Engineer: The target is a GspE/PulE family protein from Klebsiella, with this sequence: DSDRWESLVKQPHGIILVTGPTGSGKTTTLYSTLKRLATDEVNVTTIEDPIEMIEPAFNQTQVQSVLDFGFAEGLRALMRQDPDIILVGVIRDLETAELAIQAALTGNVVFSTLHTNDSV

The starting nanobody, numbered sequentially like the target, is: QVQLVETGGGLVQAGGSLRLSCATSGFDLDKSLMGWYRQAPGKERELVASIDGDDYTKYADSVKGRFTISRDNAKNTISLEMNSLKPDDTAVYYCNIFPLRYGGEPNWGQGTQVTVSS

This is the structural model for those sequences.
Amino acid sequence: DSDRWESLVKQPHGIILVTGPTGSGKTTTLYSTLKRLATDEVNVTTIEDPIEMIEPAFNQTQVQSVLDFGFAEGLRALMRQDPDIILVGVIRDLETAELAIQAALTGNVVFSTLHTNDSV
Amino acid sequence: QVQLVETGGGLVQAGGSLRLSCATSGFDLDKSLMGWYRQAPGKERELVASIDGDDYTKYADSVKGRFTISRDNAKNTISLEMNSLKPDDTAVYYCNIFPLRYGGEPNWGQGTQVTVSS
């Protein structure tokens, strides 16, 4: 429901997970939504592996495995830069999940993706 | 336009101390991940210590309590104080700055040799 989606993405904090099979257009839809939310007063930051689409309206950061700078490290660093919205490219481990919840509890809106064809 | 120069390496006896310094130019350190990494012969480069623009630090388990990372924005330097050195700390130590912005890439120094003899 698009009305429910628009209401959820305008919450002052929380975690929003976008699900669906690979190639379902969820990255494109997510970026379109985030572009509408990114204003002069709303700082959209991302941590991605890799950056799939270059978007000048976002402050995009890429995972750097050689530096031991993964999603958890990136999320921690971005939380300290006073963001309004944080995109975590994917949540795949407990540490990243706990940090995403911490970010949401401290006043951020956290977006992330799940791949539904990744079985447990 | 950007530069990273490590100094302070050398030969030291086990139990001794060294202070590494990384002179930087062309970076906004408040918006970067800064760190020291090391590579021993035949091994992969590994994190030793990192510090970000809010002074959040991370240390490898093998160096906690012995090593301290710091930065001085006024002097554009990143330092690693190494105490209680062990032969296993022998490696080439590299400074790195990773700007946390769109298009940022890791920037490495040329490295400085630290050799700890028993």

Analyst: Every structure and binding outcome discussed here is computed rather than measured.

Engineer: What happens with Y56→F in the binder's CDR2, together with N96→T in CDR3?

Analyst: The variant ranks far lower, so the starting design remains the incumbent, the best so far. There, Y56 rests against the target's R76 and N96 against its L67, both helical residues. With a hydroxyl removed and an amide exchanged for a branched side chain, no reliable binding arrangement emerges. Either replacement could be responsible.

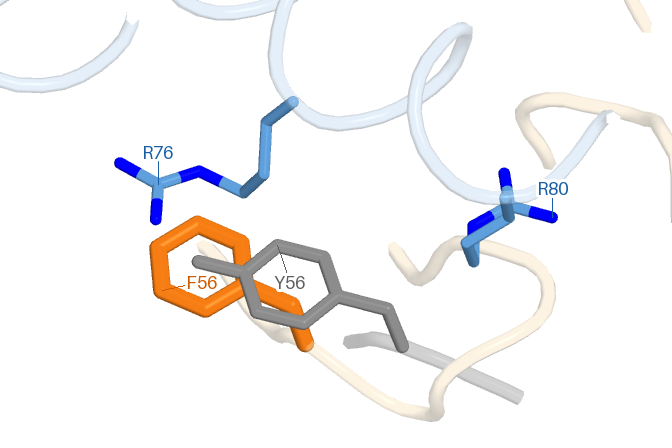
Y56→F near the target's R76 and R80, with the old side chain gray, the new one orange and target residues blue. In every panel, a dashed line is a polar contact in that particular model; the description keeps to bonds found in a majority of the models.

Engineer: What about P106→G, in CDR3?

Analyst: It is strongly disfavored by the calculation. The proline lies against the target's Q64 and L67, and the glycine variant cannot be placed with confidence. Glycine gives up both the ring's nonpolar surface and its restraint on the backbone, and either loss might matter.

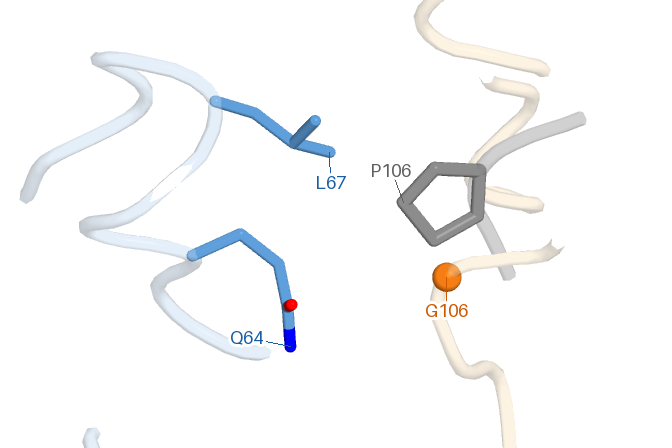
P106→G beside the target's Q64 and L67.

Engineer: And L33→A, in CDR1?

Analyst: Predicted affinity is much lower. The leucine meets F69, an aromatic residue in a target loop, whereas alanine leaves the complex without a dependable pose. A lone methyl group is probably too short to cover that ring.

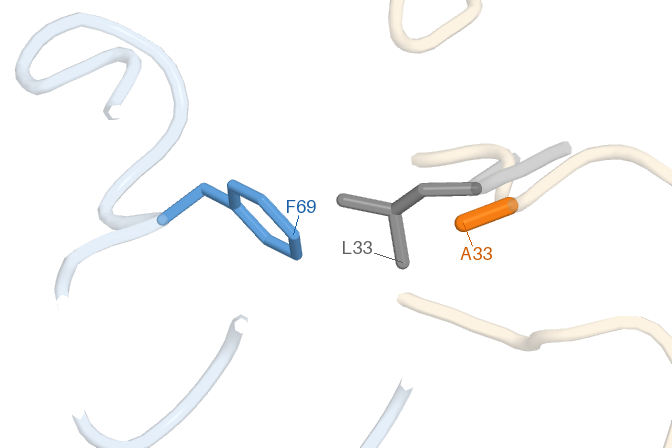
L33→A near the target's F69, with the variant overlaid on the earlier design's pose.

Engineer: How does L33→M compare?

Analyst: It ranks about level with the incumbent, which stays. Methionine touches the target's F69 just as leucine does. This suggests that the position needs enough hydrophobic bulk but can do without leucine's particular branched shape.

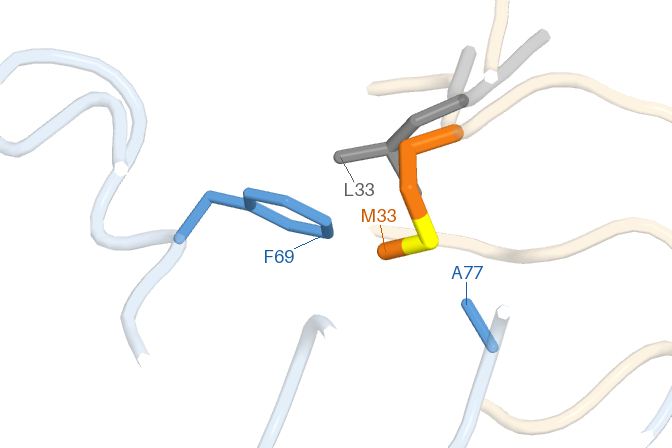
L33→M with the target's F69 and A77.

Engineer: What does F98→R do in CDR3?

Analyst: That variant is expected to be a far weaker binder. The phenylalanine nestles among the target's T61, Q64, L67 and F69, and with arginine the prediction finds no convincing fit. The likely trouble is trading a flat, nonpolar ring for a flexible, charged side chain beside two hydrophobic residues.

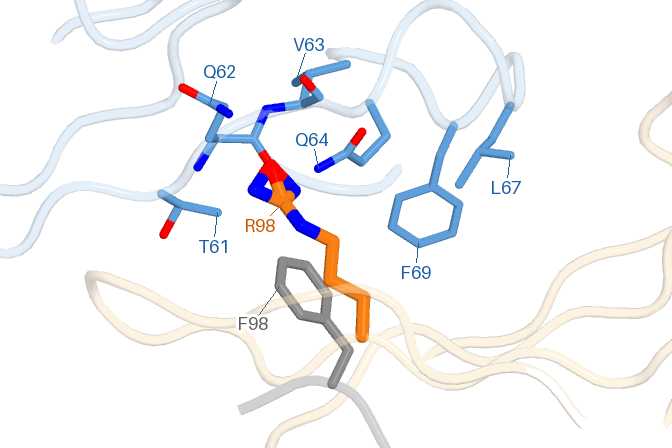
F98→R among the target's T61, Q62, Q64, L67 and F69.

Engineer: Suppose F98→K is combined with D52→S in CDR2.

Analyst: The pair ranks far below the incumbent. The binder's D52 only grazes the target's R80, while F98 is closely surrounded, and the variant has no trustworthy pose. Losing the ring is the more plausible cause, given the arginine result, but the serine's share cannot be separated out.

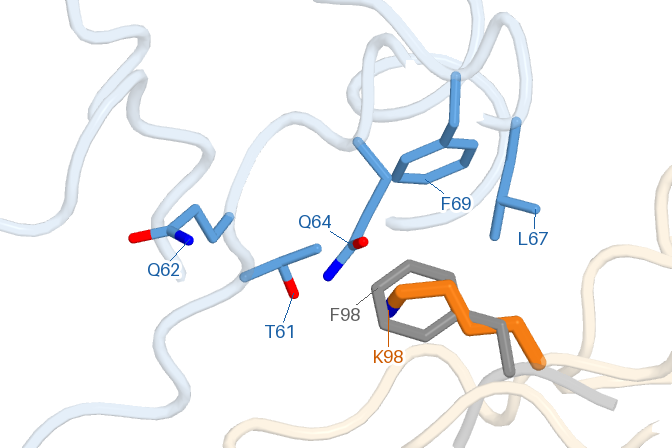
F98→K among the target's T61, Q62, Q64, L67 and F69.

Engineer: How about L33→F in CDR1 with D54→R in CDR2?

Analyst: This variant ranks higher and becomes the incumbent, so both replacements carry forward. F33 keeps the contact with the target's F69, now offering one aromatic ring to another. R54 lies against the target's R80, as the aspartate did, and adds a hydrogen bond to its backbone. Either could help, and this comparison alone cannot divide the credit.

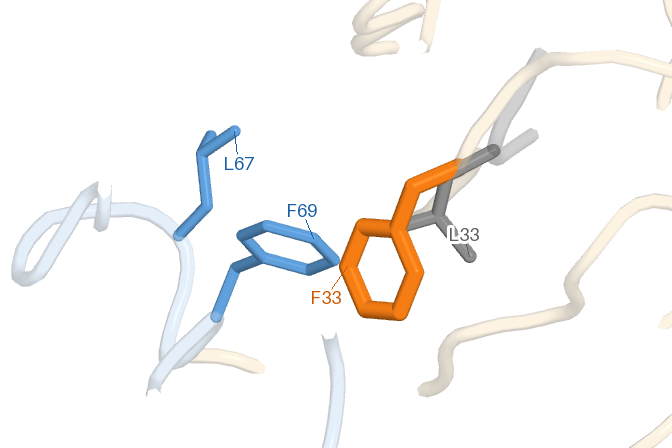
L33→F beside the target's L67 and F69.

Engineer: On that background, what comes of Y56→Q in CDR2 and L100→P in CDR3?

Analyst: The calculation heavily disfavors them. Y56 was touching the target's R76 and L100 its F69, but neither new residue holds a consistent contact, and the binder shifts. Its K31 now reaches R80 and its P99 reaches T61 and F69, while R54 loses its hydrogen bond, N96 leaves L67 and F98 leaves T61. Proline may reshape CDR3, or the missing tyrosine ring may unsettle the fit.

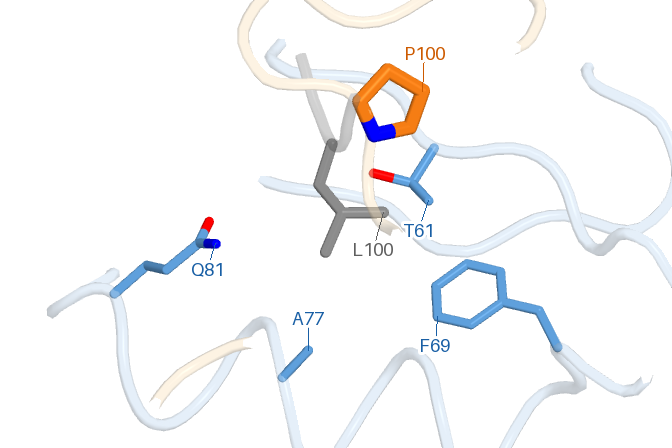
L100→P near the target's T61, F69, A77 and Q81.

Engineer: What about N96→R by itself?

Analyst: Predicted affinity falls sharply. The asparagine sits against the target's L67, which the binder's Y37, F98, P106 and W108 also surround. With arginine, the placement of the binder becomes uncertain. There is probably little room for a long, charged side chain in that cluster.

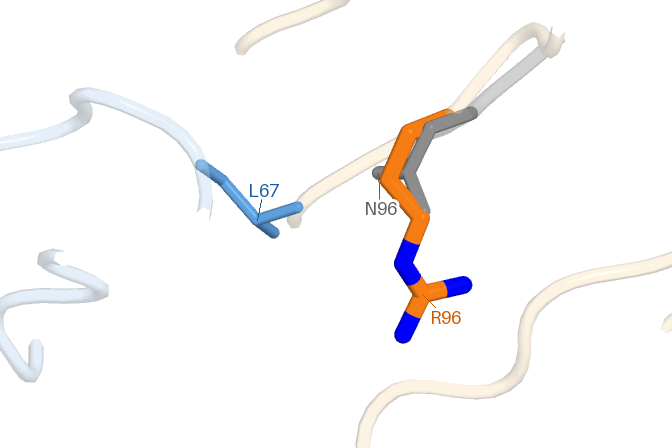
N96→R beside the target's L67.

Engineer: And F98→Y?

Analyst: It is favored by the calculation, and Y98 joins the incumbent. Tyrosine preserves the ring's contacts with the target's T61, Q64, L67 and F69, and adds a hydrogen bond to the backbone of Q62, in a strand. The gain plausibly comes from a hydroxyl finding a polar partner at no cost to the packing.

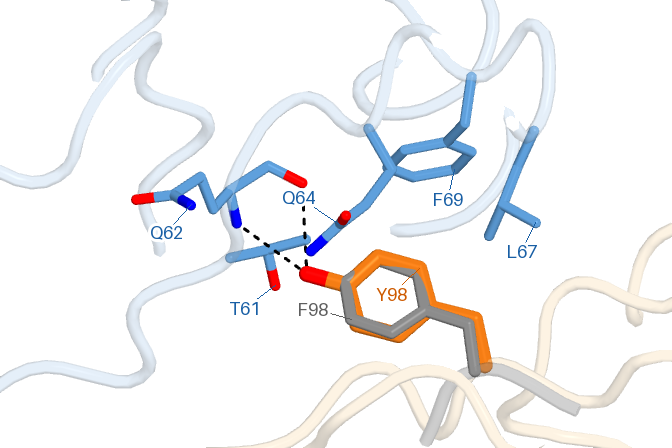
F98→Y among the target's T61, Q62, Q64, L67 and F69.

Engineer: What does the same substitution do in CDR1, as F33→Y?

Analyst: The ranking is essentially unchanged, and F33 stays. In the incumbent, that ring touches the target's E73 as well as F69, and tyrosine does the same. The binder's K58 picks up some packing against E73, but the new hydroxyl makes no hydrogen bond to the target, which may be why it adds nothing evident.

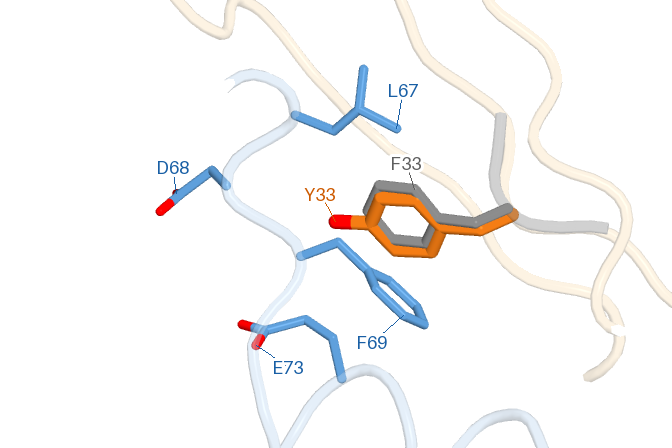
F33→Y with the target's L67, D68, F69 and E73.

Engineer: How does Y98→W fare?

Analyst: It ranks lower than the incumbent. Tryptophan still meets the target's Q64, L67 and F69, but loses the T61 contact and the hydrogen bond to Q62. The binder's L100 gains contacts with T61 and A77, including a hydrogen bond from its backbone to T61, apparently without making up the difference. The larger ring seems a poorer match for this site.

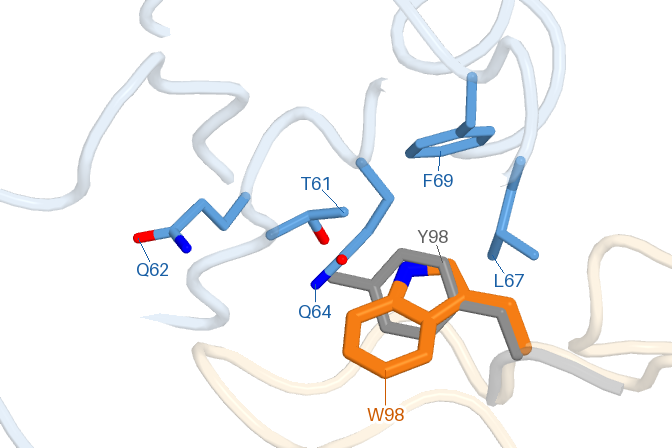
Y98→W among the target's T61, Q62, Q64, L67 and F69.

Engineer: Further along CDR3, what about Y102→Q?

Analyst: The variant is expected to be a stronger binder and takes over as the incumbent. Tyrosine leans on the target's I54 and P56, while its backbone forms a hydrogen bond with N59. Glutamine keeps that bond, gives up the two nonpolar contacts and settles against Q60, forming hydrogen bonds with that side chain and with the backbones of E55 and Q60. An amide can both donate and accept hydrogen bonds, which seems to suit this junction of loop and strand.

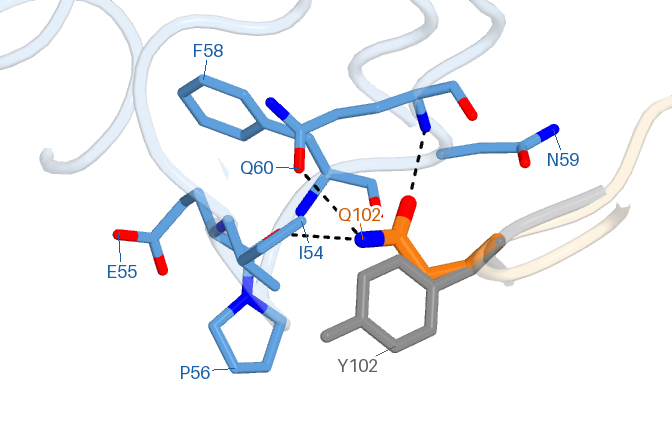
Y102→Q near the target's I54, E55, P56, N59 and Q60.

Engineer: What is the result of F33→W?

Analyst: Predicted affinity is about the same, so the incumbent keeps its phenylalanine. Tryptophan lies against the same target residues, F69 and E73. The site evidently has room for a larger ring, but the extra surface finds no new partner.

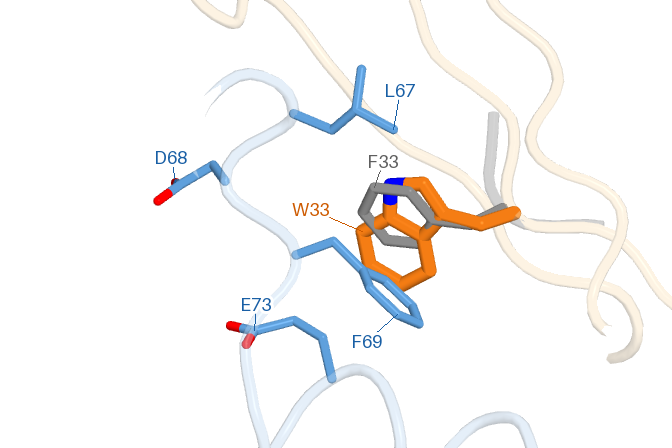
F33→W with the target's L67, D68, F69 and E73.

Engineer: With Q102 in place, how does Y98→R do?

Analyst: It ranks far lower. Arginine retains a hydrogen bond to the target's Q62 backbone, adds one to Q64 and still touches Q64 and L67, but it loses T61 and F69. Elsewhere, the binder's L100 parts from the target's L78, and Q102 loses its bond to E55. Hydrogen bonds at position 98 apparently cannot stand in for the ring's packing.

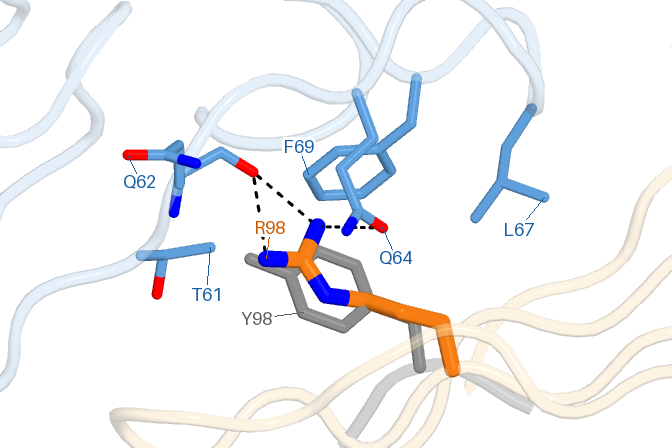
Y98→R among the target's T61, Q62, Q64, L67 and F69.

Engineer: What if R54→D restores the original residue in CDR2?

Analyst: The calculation has no clear preference, and R54 remains. Aspartate stays against the target's R80, exchanging the hydrogen bond to its backbone for a salt bridge with its side chain. Opposite charges thus seem to serve comparably. This points to L33→F as the main source of the earlier paired gain, although the binder has changed elsewhere since then.

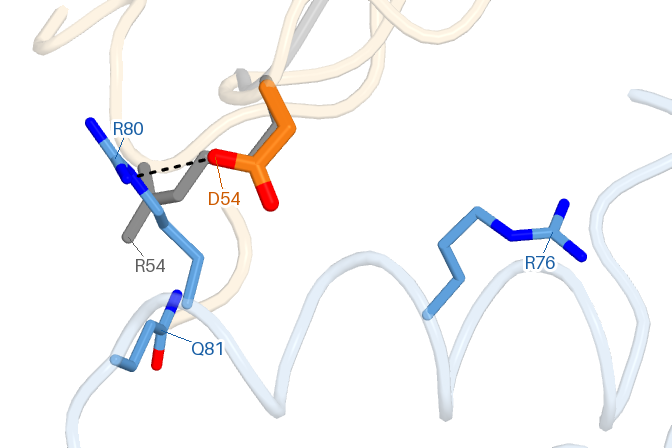
R54→D near the target's R76, R80 and Q81.

Engineer: And K31→E, in CDR1?

Analyst: It ranks on a par with the incumbent, so K31 is kept. Lysine rests against the target's Q81, whereas glutamate forms a hydrogen bond with it. The target's R80 gains a salt bridge with the binder's D30 and a hydrogen bond with the backbone of G53, but its bond with R54 disappears. These polar exchanges appear to cancel out.

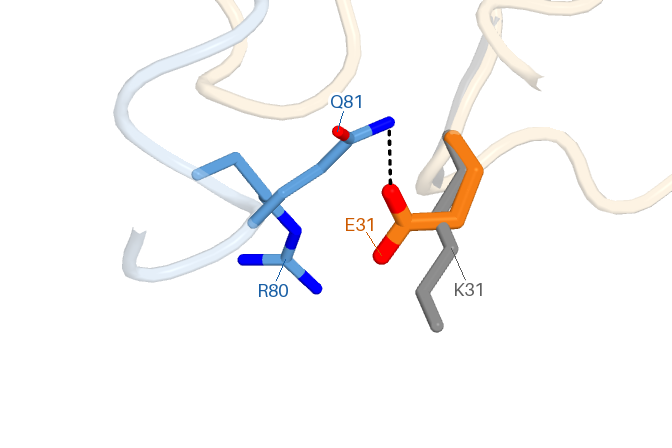
K31→E beside the target's R80 and Q81.

Engineer: Which design comes out best overall?

Analyst: The one carrying L33→F, D54→R, F98→Y and Y102→Q. It ranks far higher than the start, and its interface is predicted with confidence. Its sequence is: QVQLVETGGGLVQAGGSLRLSCATSGFDLDKSFMGWYRQAPGKERELVASIDGRDYTKYADSVKGRFTISRDNAKNTISLEMNSLKPDDTAVYYCNIYPLRQGGEPNWGQGTQVTVSS

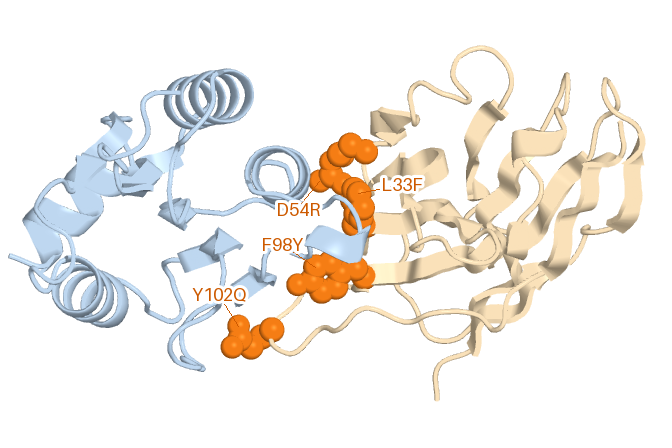
The final complex, with the target pale blue, the binder pale orange and the side chains that differ from the start shown as orange spheres.

Engineer: So what does this target want from a binder?

Analyst: The predictions favor close packing around the target's L67 and F69, supported by well-placed hydrogen bonds. At binder position 98, tyrosine does best, combining ring contacts with a bond to the Q62 backbone. Position 33 needs hydrophobic bulk against F69, with phenylalanine, tyrosine and tryptophan ranking alike. At 102, glutamine is preferred to tyrosine for the polar groups of the target's E55 and Q60.

The binder's N96 and P106 are worth keeping beside L67. So, more tentatively, are Y56 and L100, which are only replaced in pairs. Framework residues Y37 and W108 also cover L67, and K58 in CDR2 forms salt bridges with the target's D68 and E73, though no variant tests those positions. Near the target's R80 and Q81, binder positions 31 and 54 tolerate either charge.

The calculations argue against alanine at 33, glycine at 106, arginine at 96, and a positive charge or the larger tryptophan ring at 98. Added hydrogen bonds are favored where the packing around L67 and F69 stays intact.